Substitutions in a minibinder against a Pelomicrobium methylotrophicum copper-binding protein

A loop tryptophan, close to a strand bearing two methionines, was the landmark of this site on the copper-binding protein of Pelomicrobium methylotrophicum. A script chose substitutions in an 87-residue minibinder, always applying them to the best design so far. All structures and outcomes here were computed predictions, and none was measured in a laboratory.

Target sequence: MVAVTWGLLLGPSVRAQSTPAGSPAAQAPSGSATGTGIVKGVDKAAGKVKVAHDPIKSLNWPKMTMSFPVKDPAVLDQLKEGQQVRFEIEKTASGYVITKITLLE

Starting binder: SMRRMRRRRRRNIRIIIRIFRENGVARRFIRRARRVLRSPFSRRSRRRLLRIQEEVAREEGIIIEFPRGSPEDAVAGAEAFIGIIAP

Folding the sequences together gives this model.
Amino acid sequence: MVAVTWGLLLGPSVRAQSTPAGSPAAQAPSGSATGTGIVKGVDKAAGKVKVAHDPIKSLNWPKMTMSFPVKDPAVLDQLKEGQQVRFEIEKTASGYVITKITLLE
Amino acid sequence: SMRRMRRRRRRNIRIIIRIFRENGVARRFIRRARRVLRSPFSRRSRRRLLRIQEEVAREEGIIIEFPRGSPEDAVAGAEAFIGIIAP
């Protein structure tokens, strides 16, 4: 159709590729953290778990108890108050969410 | 000591404010928490902070609790946790 009409304007061409194919982004480290702690409660209806967690140095968080939504609510069926856990959290626009949680026994 | 307890209290309030911001808590709560941070430590200011935390837990679903300090960490004529267990 007429899509080629403007291609001629690129003719005096810099052959340089303008795509900055720079290093793959370091975006993953800034958005995630790993923690450990003890489950203090599970709210399956809200899809949340309350965790008394150890300090999370990468976030400069002290030991505290915080309620987190979980990405996959099905994992809540495996959790009970008093269990030790390791978990991963990611920052989203609405706050931190647990993306992975496993028992430490 | 009283100086150490006041520093820990201010640090904890600053942490609360940072976490509220990171989790998108409404700015009215952040302003109220900052007002508490600037206030002298008192029974009234502690009640204000607890009410902010209760409202945020109810409205935003965020619950922040710190480990209990020793009774000697209490300030303003009351132990740190009297306001939690007393009316």

At the start, the binder's first helix laid I15 against target P62, I19 against target W61 and M64, and E22 against target Y96, while R18 hydrogen-bonded to the target backbone at L59 and N60. On the binder's strand, I64 also met target M64.

The first design made I15L+E22R, replacing the residues that rested on target P62 and Y96. It ranked far lower than the start. The binder could no longer be placed reliably, perhaps because of the altered shape beside the proline or the reversed charge beside the tyrosine.

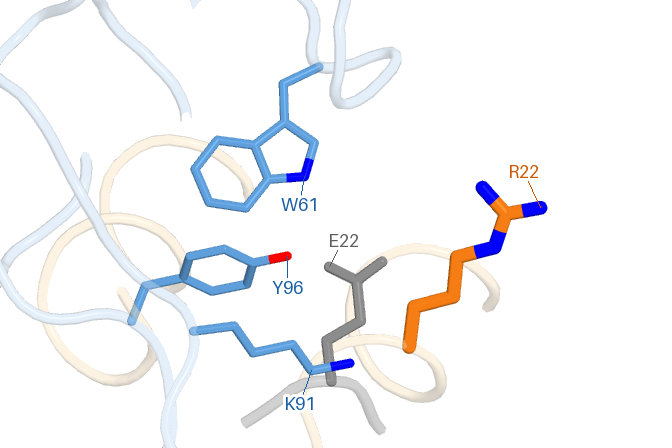
E22R on the earlier pose near target W61, K91 and Y96, with the old side chain gray, the new one orange and target residues blue. Here and below, any dashes link polar atoms that lie close in one sampled model; the text counts only contacts that most of the models share.

R9F+I63D changed a first-helix arginine with no steady contact and a strand isoleucine that grazed target T65. Predicted affinity increased greatly, and both substitutions were carried forward. In a different pose, D63 paired backbone to backbone with target S67 and also made a further hydrogen bond to it, while F9 found no lasting partner. Aspartate probably suited this polar stretch of strand, although its effect was not isolated.

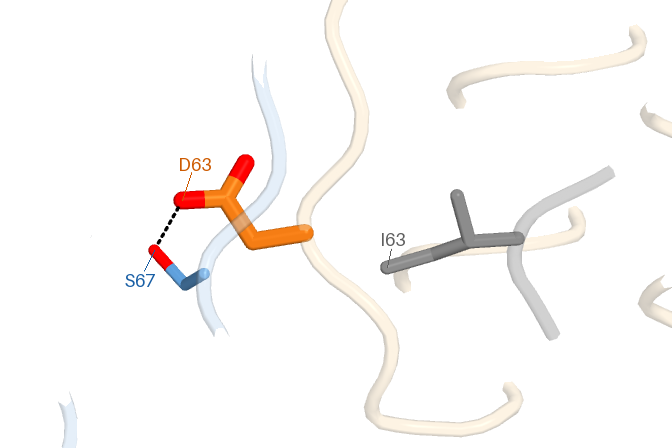
I63D beside target S67.

Q53M+E79D altered a third-helix glutamine without a stable contact and a fourth-helix glutamate that brushed target N60. The design ranked about level with the best design so far and was not kept. The pose shifted, but M53 stayed unengaged and D79 still brushed N60, suggesting that neither position contributed much.

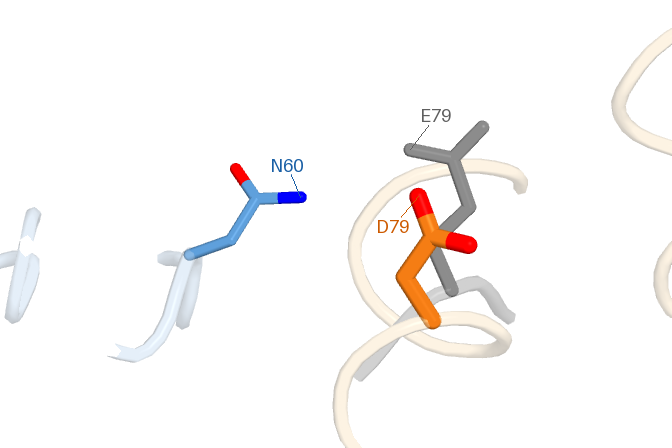
E79D beside target N60.

In E60D+E65I, binder E60 in the third helix had lacked a steady partner, whereas E65 on the strand had formed a salt bridge with target K50 and both packed and paired backbones with target T65. The result was far inferior by the score. In a different pose, D60 grazed target K48 and I65 retained only the backbone bond. Losing the charge opposite K50 was a likely cost.

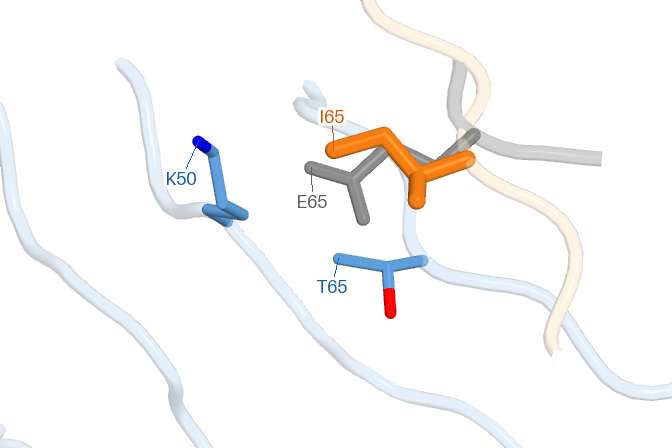
E65I with target K50 and T65.

G24S+I64V replaced a loop glycine lightly touching target V14 and the strand isoleucine, which now lay against target M66. Predicted affinity decreased sharply. S24 had no steady contact, and V64 met target M64 and M66 in a shifted pose. These contacts did not explain so large a drop.

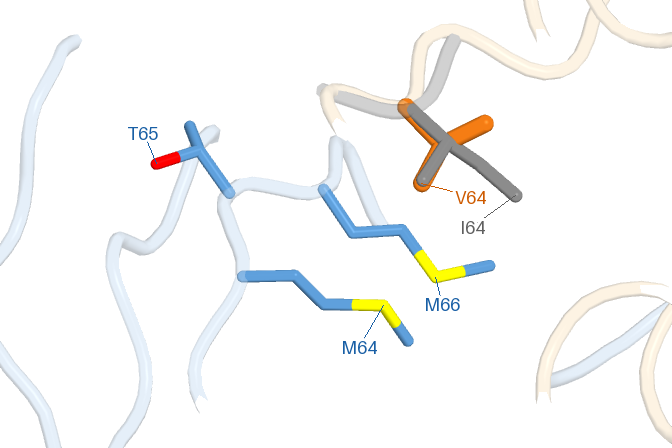
I64V with target M64, T65 and M66.

Next came A26P+E79D, at a loop alanine with no regular partner and the glutamate bordering target N60. This design ranked far lower. The pose changed, and neither new residue held a contact. Since E79D had been tolerated earlier, proline's restriction of the binder loop was the likelier cause.

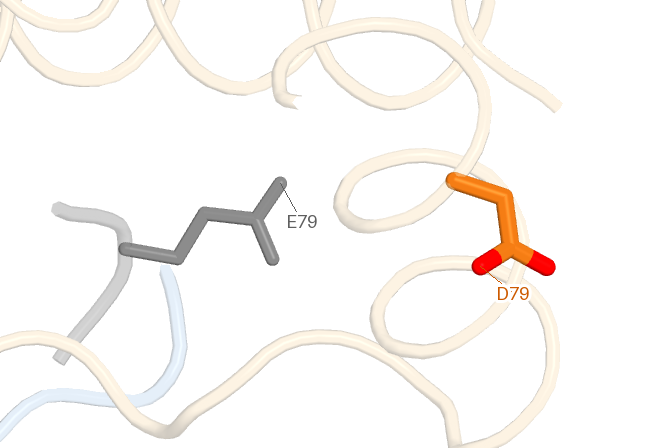
E79D, with no target residue close enough to be drawn.

P67D+R68F changed the loop after the binder's strand, where P67 had rested on target P62 and R68 had no consistent contact. It proved far inferior by the score. The binder sat differently, with D67 only skimming target K63 and M64 and F68 unengaged. Trading a rigid, nonpolar ring for a charge may have undone the fit against the target loop.

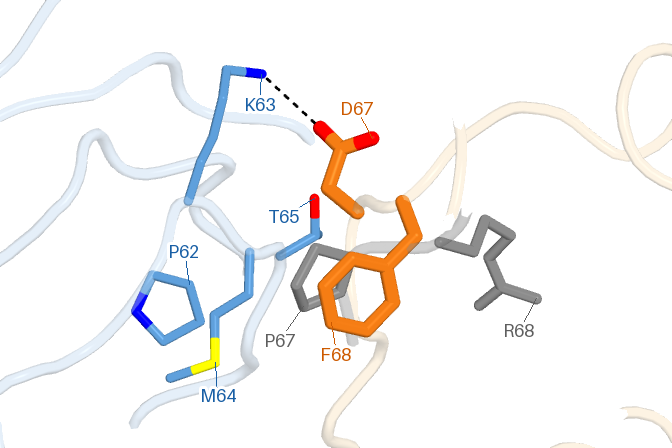
P67D+R68F near target P62, K63, M64 and T65.

I64N+I84R replaced the strand isoleucine on target M66 and a fourth-helix isoleucine on target W61 and M66. Predicted affinity decreased steeply. No dependable pose emerged, plausibly because an amide and a charged side chain were poor covers for this hydrophobic patch.

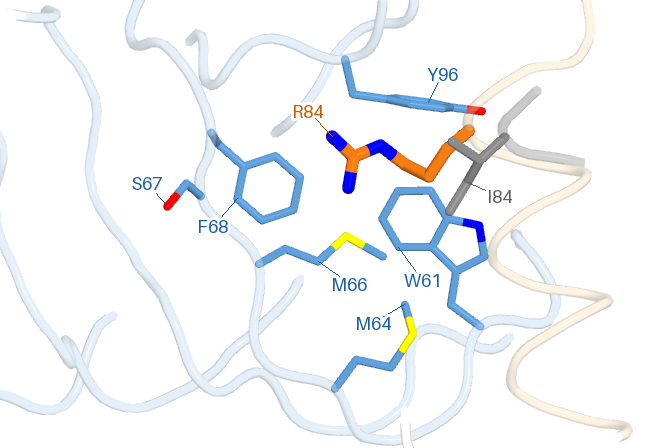
I84R among target W61, M64, M66, S67, F68 and Y96.

F66L+I84M exchanged a loop phenylalanine lying on target M64 and the same isoleucine on target W61 and M66. The design ranked lower. As the pose shifted, M84 reached target W61, M64 and M66, and binder I64 picked up target M64, but L66 hardly met that methionine. The added contacts may not have made up for the missing aromatic ring.

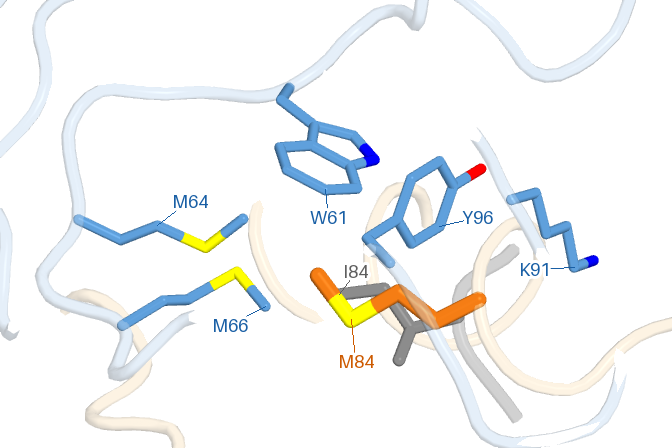
I84M among target W61, M64, M66, K91 and Y96.

D63W+A80V substituted the aspartate bonded to target S67 and a fourth-helix alanine nestled against target W61. It ranked far lower. In a different pose, binder W63 leaned on target K50 without the S67 bonds, and V80 had no steady contact. Added bulk at either position could have displaced the binder.

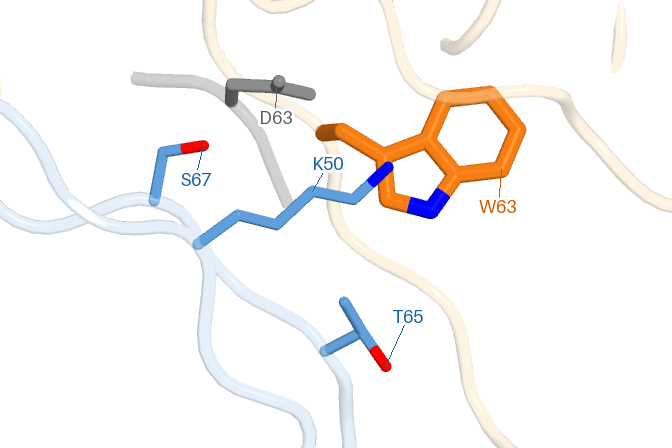
D63W with target K50, T65 and S67.

N23I+I64Y changed a first-helix asparagine that skimmed target R15, A16 and S18, along with the strand isoleucine on target M66. The design was far inferior by the score. Its placement was uncertain. With valine, asparagine and tyrosine all appearing in much poorer designs, binder position 64 seemed to prefer isoleucine's size and shape, though each had come with another substitution.

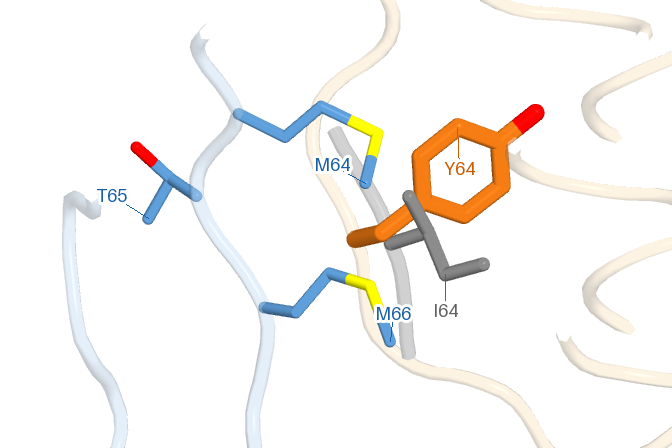
I64Y with target M64, T65 and M66.

N23L+G83D replaced that lightly engaged asparagine and a fourth-helix glycine that had a backbone hydrogen bond to target K91. Predicted affinity decreased. L23 settled on target W61, M66 and Y96 in a different pose, leaving D83 without a stable partner. The leucine may have competed with the fourth helix for the hydrophobic patch.

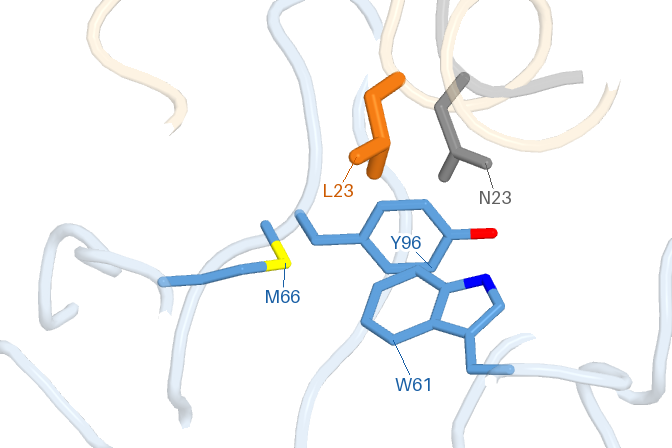
N23L with target W61, M66 and Y96.

D63R+I84G changed the aspartate paired with target S67 and the isoleucine covering target W61 and M66. It ranked far lower. The binder moved, with R63 pairing backbones with target T65 and G84 holding no contact. Lost hydrophobic packing, or a positive charge near target K50, could account for the result.

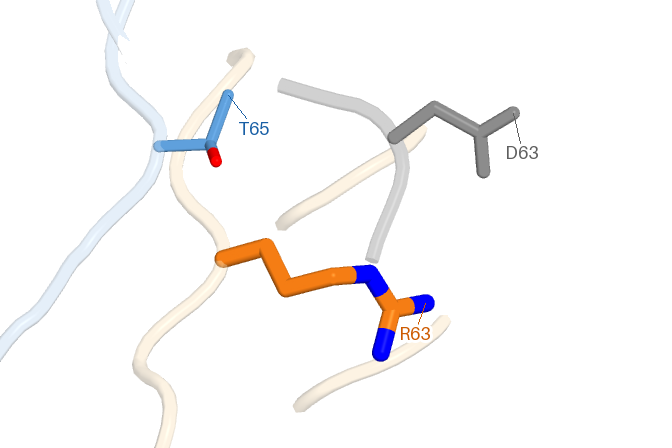
D63R beside target T65.

V56A+G83D altered a third-helix valine with no steady contact and the glycine bonded to target K91. This design was superior by the score and became the best design so far. D83 kept the backbone bond, added a salt bridge to K91, hydrogen-bonded to target W61 and Y96, and lay against Y96. With the shifted pose, A56 grazed target W6, binder N23 and E60 packed against it, and D63 gained a salt bridge to target K50. The aspartate's network probably helped, and L23 may have kept it from forming earlier, but the smaller residue at position 56 could also have contributed.

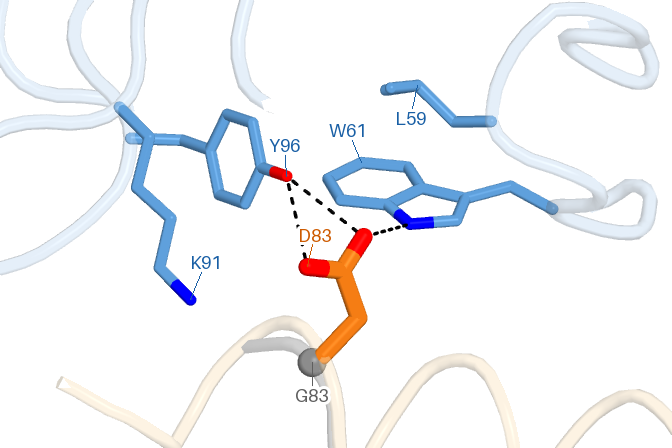
G83D among target L59, W61, K91 and Y96.

N23L+E79D replaced the asparagine now resting on target W6 and a glutamate that no longer had a regular contact. It ranked lower. D79 stayed unengaged, while L23 again occupied target W61, M66 and Y96 in a different pose. The recurrence supported the idea that leucine here encouraged a competing arrangement.

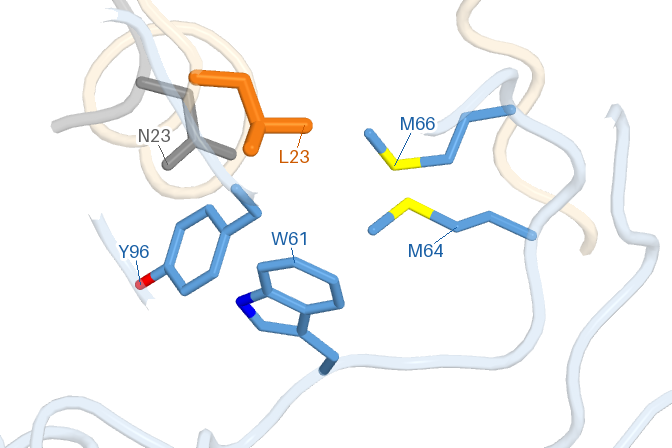
N23L with target W61, M64, M66 and Y96.

R48A+Q53M changed two third-helix residues, neither in steady contact with the target. Predicted affinity was essentially unchanged, and the pair was not kept. The new residues were also unengaged. Contacts from binder N23 to target W6 and binder P87 to target L9 disappeared, suggesting that these were dispensable.

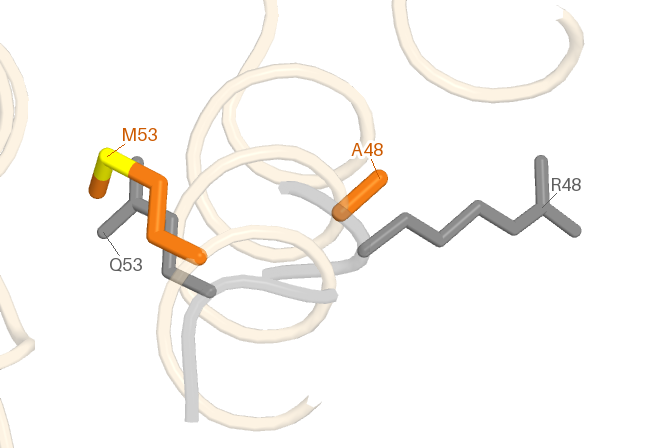
R48A+Q53M, with no target residue close enough to be drawn.

The best design overall carried R9F+V56A+I63D+G83D. It ranked far higher than the start, and its interface was predicted with confidence.

Final binder: SMRRMRRRFRRNIRIIIRIFRENGVARRFIRRARRVLRSPFSRRSRRRLLRIQEEAAREEGIDIEFPRGSPEDAVAGAEAFIDIIAP

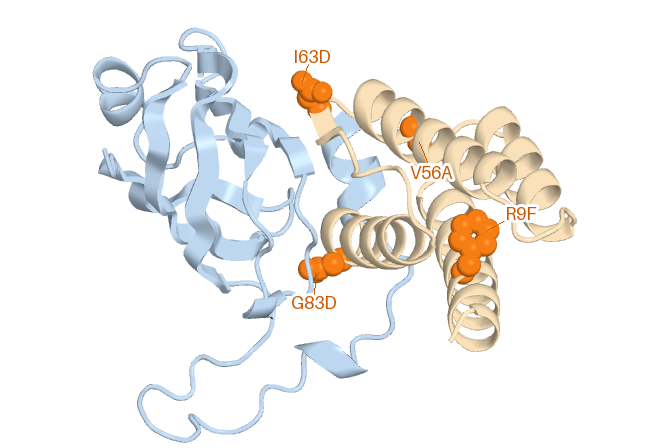
The final complex, with the target pale blue, the binder pale orange and side chains that differ from the start as orange spheres.

The predictions favored a binder strand paired with the target backbone at T65 and S67, with acidic side chains at binder positions 63 and 65 facing target K50. They also favored closely fitted nonpolar cover: binder I64 on target M66, F66 on target M64, P67 on target P62, a small A80 on target W61 and M64, and I84 on target W61 and M66. At the edge of that patch, aspartate at binder position 83, accompanied by alanine at 56, engaged the polar groups of target W61, K91 and Y96.

Designs fared worse when they gave up the strand's acids, resized those nonpolar residues or made them polar, placed leucine or isoleucine at binder position 23, or put proline at 26. Because substitutions always came in pairs, each of these single-position preferences remained an inference.